# Fitting a nanobody to a sigma-70 domain

How do you grip a helical surface where charged side chains surround small patches of hydrocarbon? Covering those patches is favorable, but any charge that loses its water along the way needs a new partner. That is the problem posed by our target, an RNA polymerase sigma-70 region 4 domain-containing protein from Acetobacterium.

Here is the target: MKTLKHQITQLDGQIFRNTQYRRHYQNRLAQIDGDTEATARRCQNRIDRLTDQIEADQHQVERLQARMIDLIEGLGDRRIQEILTRRYVGNESFETIAAAMHYDLRWVYRLHQQGLRLINPLEAA

And here is the starting nanobody: QVQLQESGGGLVQAGGSLRLSCAASGFTFSPRFMGWYRQAPGKEREFVAWISSIGITLYADSVKGRFTISRDNAKNTVYLQMNSLKPEDTAVYYCARELRFGAGAVAYWGQGTQVTVSS

We number each chain sequentially, without an antibody scheme. Every structure and outcome here is inferred by computation, not measured. Each design edits the best sequence so far, which I call the parent sequence.

## Design 1

We begin with S53K, G104D and A105D. In CDR2, S53 hydrogen-bonds to target E73. In CDR3, G104 has no steady partner and A105 grazes target E62.

Should these edits be made, predicted recognition of the target deteriorates. No reliable pose emerges. Perhaps lysine is too long, or the acidic helix repels the aspartates.

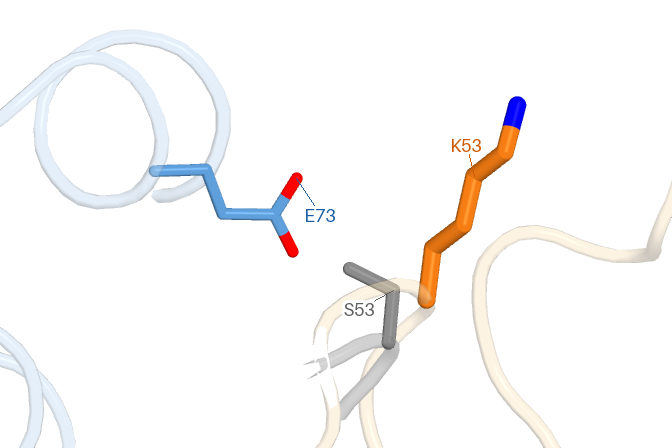
S53K beside target E73, with the old side chain gray, the new one orange and target residues blue. Here and below, any dashes link polar atoms that lie close in one sampled model; the discussion ignores those that don't recur across predictions.

## Design 2

Next come R32K and I54Q. R32, in CDR1, forms salt bridges with target D70 and E73, while I54 has a backbone hydrogen bond with target R78.

The call is weaker predicted binding than the parent sequence, with the placement uncertain. Lysine keeps the charge, so arginine's geometry or isoleucine's hydrophobicity may matter.

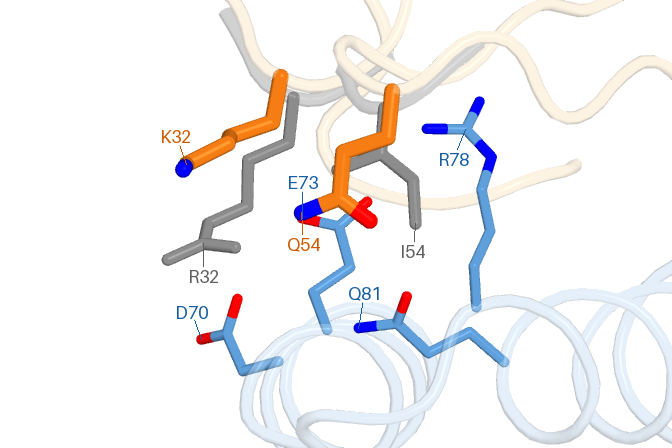
R32K and I54Q, superimposed near target D70, E73, R78 and Q81.

## Design 3

Now consider S53R, I56R and A105Y. S53 bonds to target E73, I56 rests against target Q81, E82 and T85, and A105 brushes target E62.

The computed outcome is a large loss of engagement, without a dependable pose. Arginine suits the nearby acids in charge, but these larger side chains may not fit.

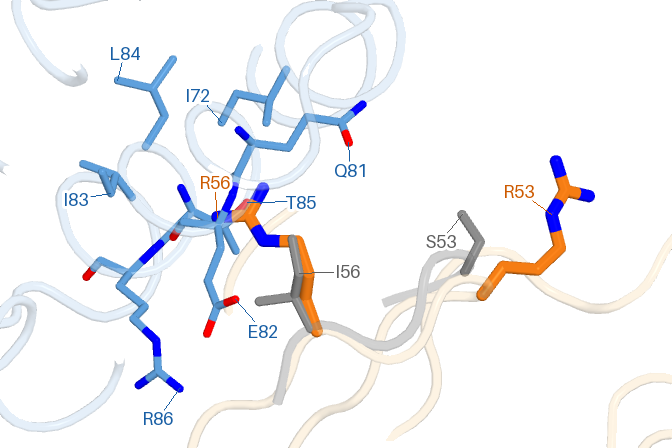
S53R and I56R, superimposed near target I72 and Q81 through R86.

## Design 4

G55W and A105N change two residues that lightly touch target R78 and E62, respectively.

Against the parent sequence, modelled binding is judged far worse, and the pose is unresolved. I suspect the CDR2 turn needs glycine's small size or flexibility, though asparagine could contribute.

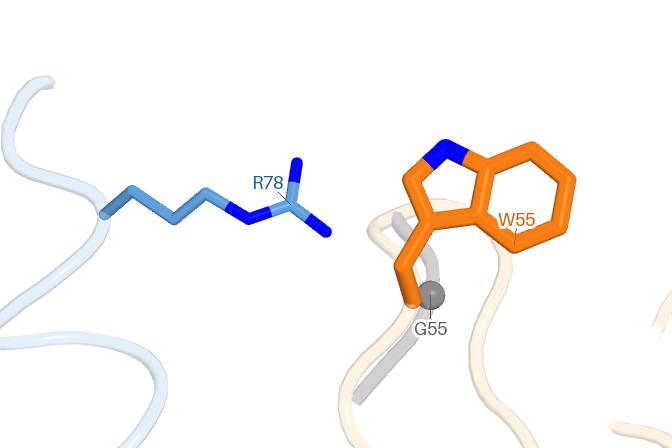
G55W, superimposed beside target R78.

## Design 5

R32L and I54F replace the arginine paired with target D70 and E73 and the isoleucine with a backbone bond to target R78.

On this prediction, the pair would make binding weaker. We have no trustworthy contacts, but leucine cannot form salt bridges, and phenylalanine may crowd the loop.

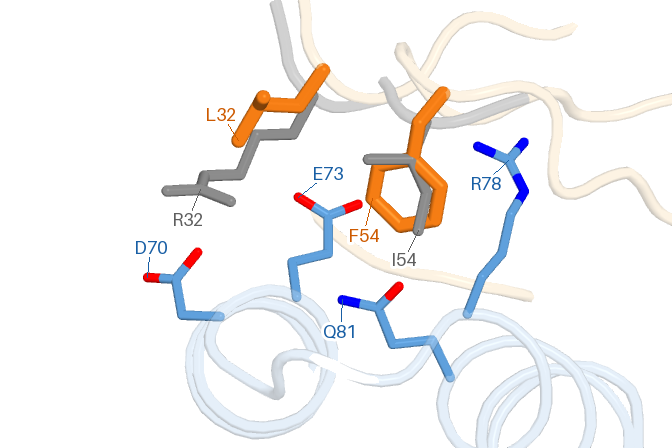
R32L and I54F, overlaid near target D70, E73, R78 and Q81.

## Design 6

Take R32N, I56P and L99W. R32 pairs with target D70 and E73, I56 covers target Q81, E82 and T85, and L99, in CDR3, has no lasting contact.

These edits greatly weaken predicted binding, leaving no clear pose. Lost charge, proline's backbone constraint and tryptophan's bulk are all plausible causes.

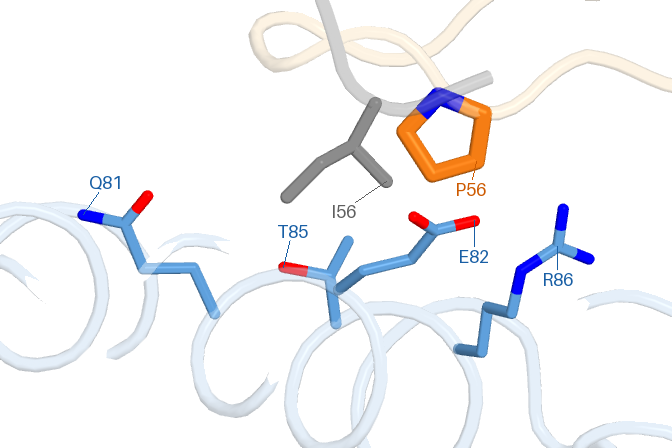
I56P beside target Q81, E82, T85 and R86.

## Design 7

R100G and V106T alter two CDR3 residues, neither in steady contact with the target.

With both edits made, recognition is expected to improve. G100 grazes target Q65, while T106 lies against target E62 and hydrogen-bonds to it. Threonine offers a hydroxyl in roughly valine's shape, and glycine may help the loop settle, though we cannot divide the credit. Both edits enter the parent sequence.

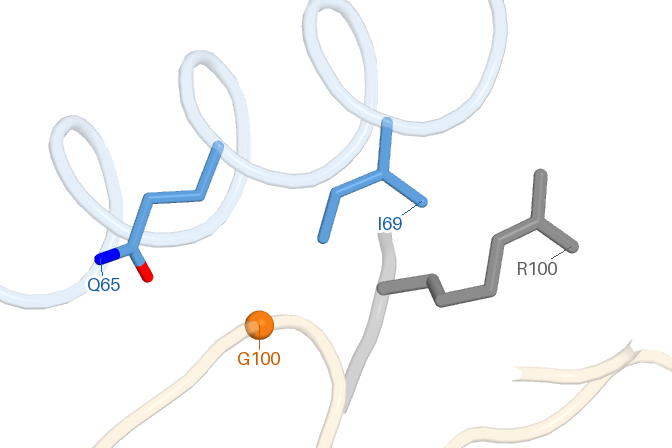
R100G, overlaid near target Q65 and I69.

## Design 8

Now try L99S and A105S. In the parent sequence, L99 skims target E62 and A66, and A105 skims target Q58.

The call is much weaker predicted binding, with no secure placement. Such light contacts hardly explain this, although leucine might support the loop's shape.

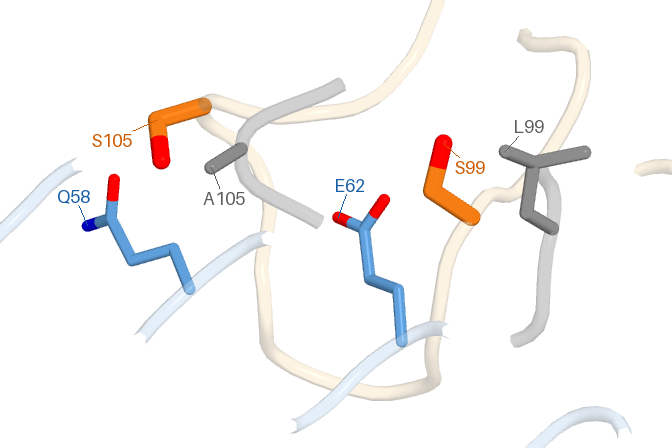
L99S and A105S, superimposed near target Q58 and E62.

## Design 9

Here we make I54N and F101M. I54 leans on target E73 and has a backbone bond with target R78. F101, in CDR3, meets target V89 and has a backbone bond with target Q65.

The modelled outcome is a large loss, and the pose is uncertain. Backbone bonds remain chemically possible, so the cost may lie in losing branched or aromatic packing.

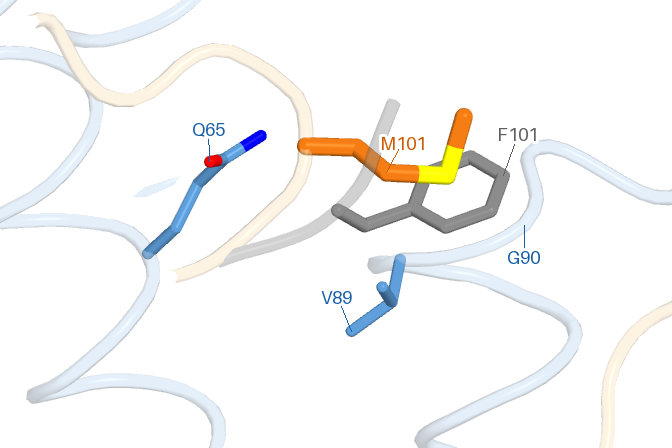
F101M, overlaid near target Q65, V89 and G90.

## Design 10

G100R and T106V restore two starting residues, alongside G104S. G100 grazes target Q65, G104 has no steady partner, and T106 bonds to target E62.

Compared with the parent sequence, predicted binding is judged worse. R100 gains a salt bridge to target D12 and contacts target V61 and Q65, but S104 and V106 hold nothing steadily. The new salt bridge apparently cannot offset the lost hydroxyl or glycine flexibility.

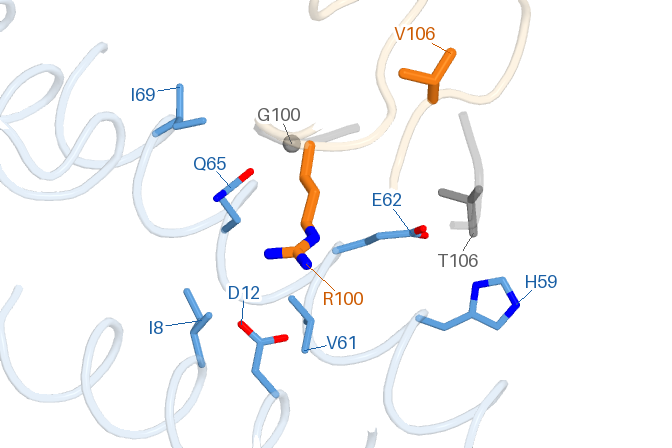
G100R and T106V among target residues including D12, V61, E62 and Q65.

## Design 11

Consider F33R, G104N and A105S. F33, in CDR1, sits against target I69, G104 lacks a stable contact, and A105 brushes target Q58.

On this prediction, the edits would make binding stronger. R33 still meets target I69 and adds salt bridges to target D70 and E73. N104 and L99 settle against target E62 and A66, respectively, and S105 hydrogen-bonds to target H59, although binder S52 loses a bond to target E73.

Arginine's hydrocarbon stem and charged tip seem suited to this mixed patch, but the gain belongs to the trio. All three join the parent sequence.

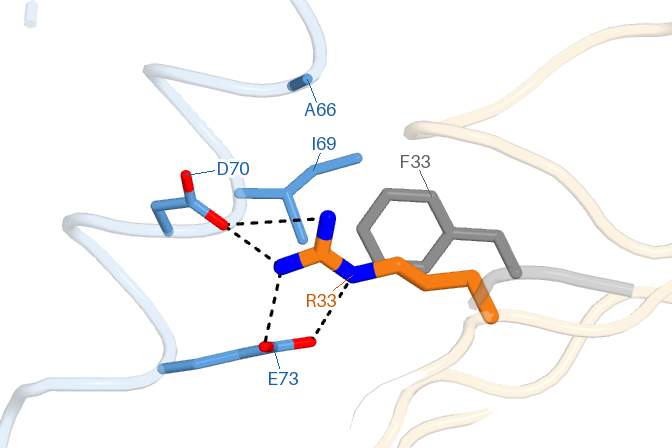
F33R beside target A66, I69, D70 and E73.

## Design 12

L58F and F101L exchange hydrophobic side chains. L58, in CDR2, nestles among target T85, R86, V89 and G90, and F101 also touches that valine.

The exchange greatly weakens computed binding, and no convincing pose appears. Shape probably matters here beyond hydrophobicity.

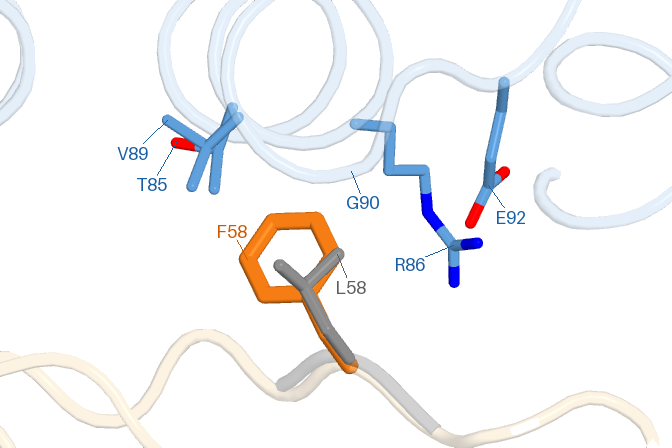
L58F, superimposed near target T85, R86, V89, G90 and E92.

## Design 13

Next are I56P and G100N. I56 lies across target R78, Q81, E82 and T85, while G100 just reaches target A66 and I69.

Should we make these edits, predicted recognition deteriorates sharply. Without a reliable pose, I can only suggest that proline distorts CDR2 or asparagine crowds CDR3.

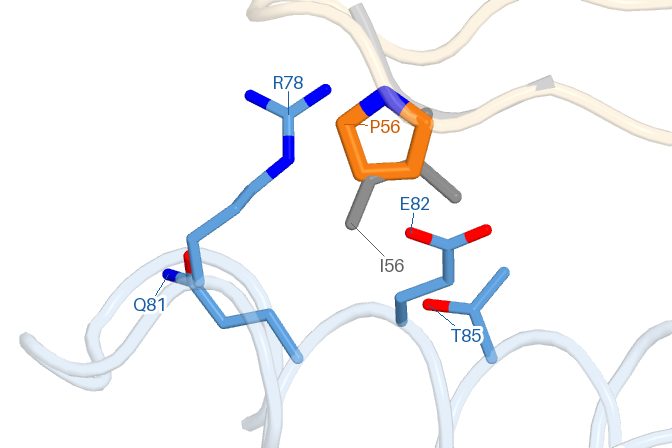
I56P, overlaid near target R78, Q81, E82 and T85.

## Design 14

Take R33Y, S105A and T106V. R33 touches target I69 and pairs with target D70 and E73. S105 and T106 hydrogen-bond to target H59 and E62, respectively.

The call is far weaker predicted binding. Y33 keeps target I69, but those salt bridges and hydrogen bonds vanish, and binder I54 and L99 lose some packing. F101 gains a backbone bond with target Q65, and N104 bonds to target D12, apparently too little compensation.

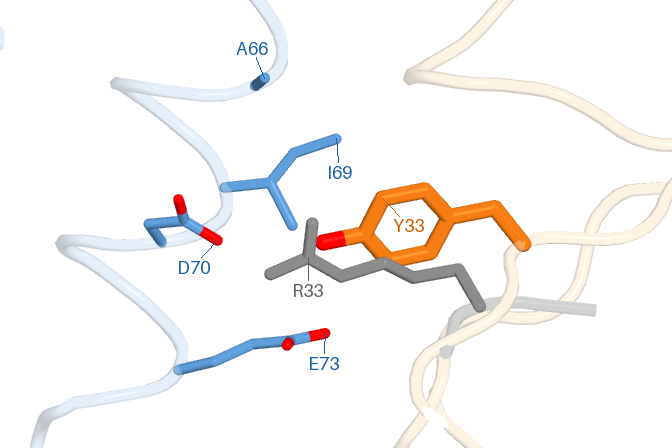
R33Y beside target A66, I69, D70 and E73.

## Design 15

Now we make S52T, I56M and L99Y. S52, in CDR2, grazes target E73. I56 covers target R78, Q81, E82 and T85, and L99 rests on target E62 and A66.

The computed outcome is a large loss of engagement, with no settled pose. Each edit changes size or branching, which may spoil a close fit.

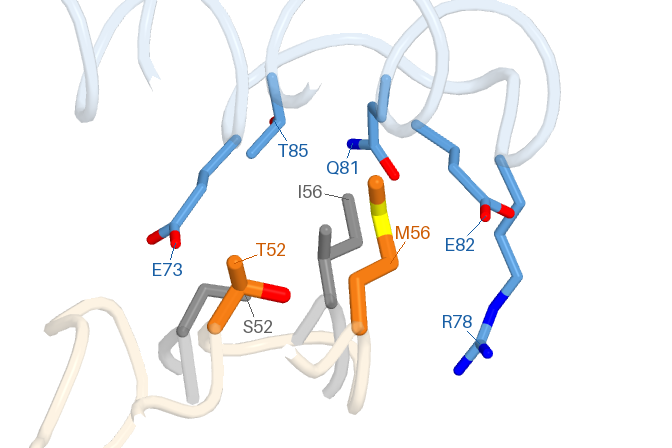
S52T and I56M near target E73, R78, Q81, E82 and T85.

## What this target wants

The best sequence overall is design 11: QVQLQESGGGLVQAGGSLRLSCAASGFTFSPRRMGWYRQAPGKEREFVAWISSIGITLYADSVKGRFTISRDNAKNTVYLQMNSLKPEDTAVYYCARELGFGANSTAYWGQGTQVTVSS

It carries F33R, R100G, G104N, A105S and V106T. It is predicted to bind far better than the start, though confidence in its interface is only moderate.

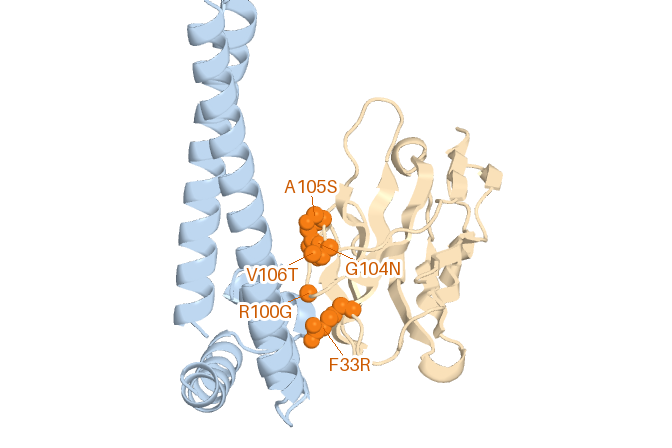
The final complex, with the target pale blue, the binder pale orange and side chains that differ from the start as orange spheres.

The predictions favor a closely fitted hydrophobic core. Binder W50, I54, I56, L58 and F101 cover the surface around target I69, Q81, T85 and V89, while L99 meets target A66. Small S53 and G55 allow hydrogen bonds to target E73 and R78, and G100 may give CDR3 room.

Around that core, they favor well-placed polar partners. R33 pairs with target D70 and E73, the role R32 plays at the start, and framework K64 pairs with target E92. The hydroxyl-bearing S105 and T106 bond to target H59 and E62, with N104 alongside.

They disfavor combinations that enlarge CDR2's small residues, reshape the hydrophobic side chains or strip away those polar partners. Since every edit comes in a group, treat each single-position preference as an inference.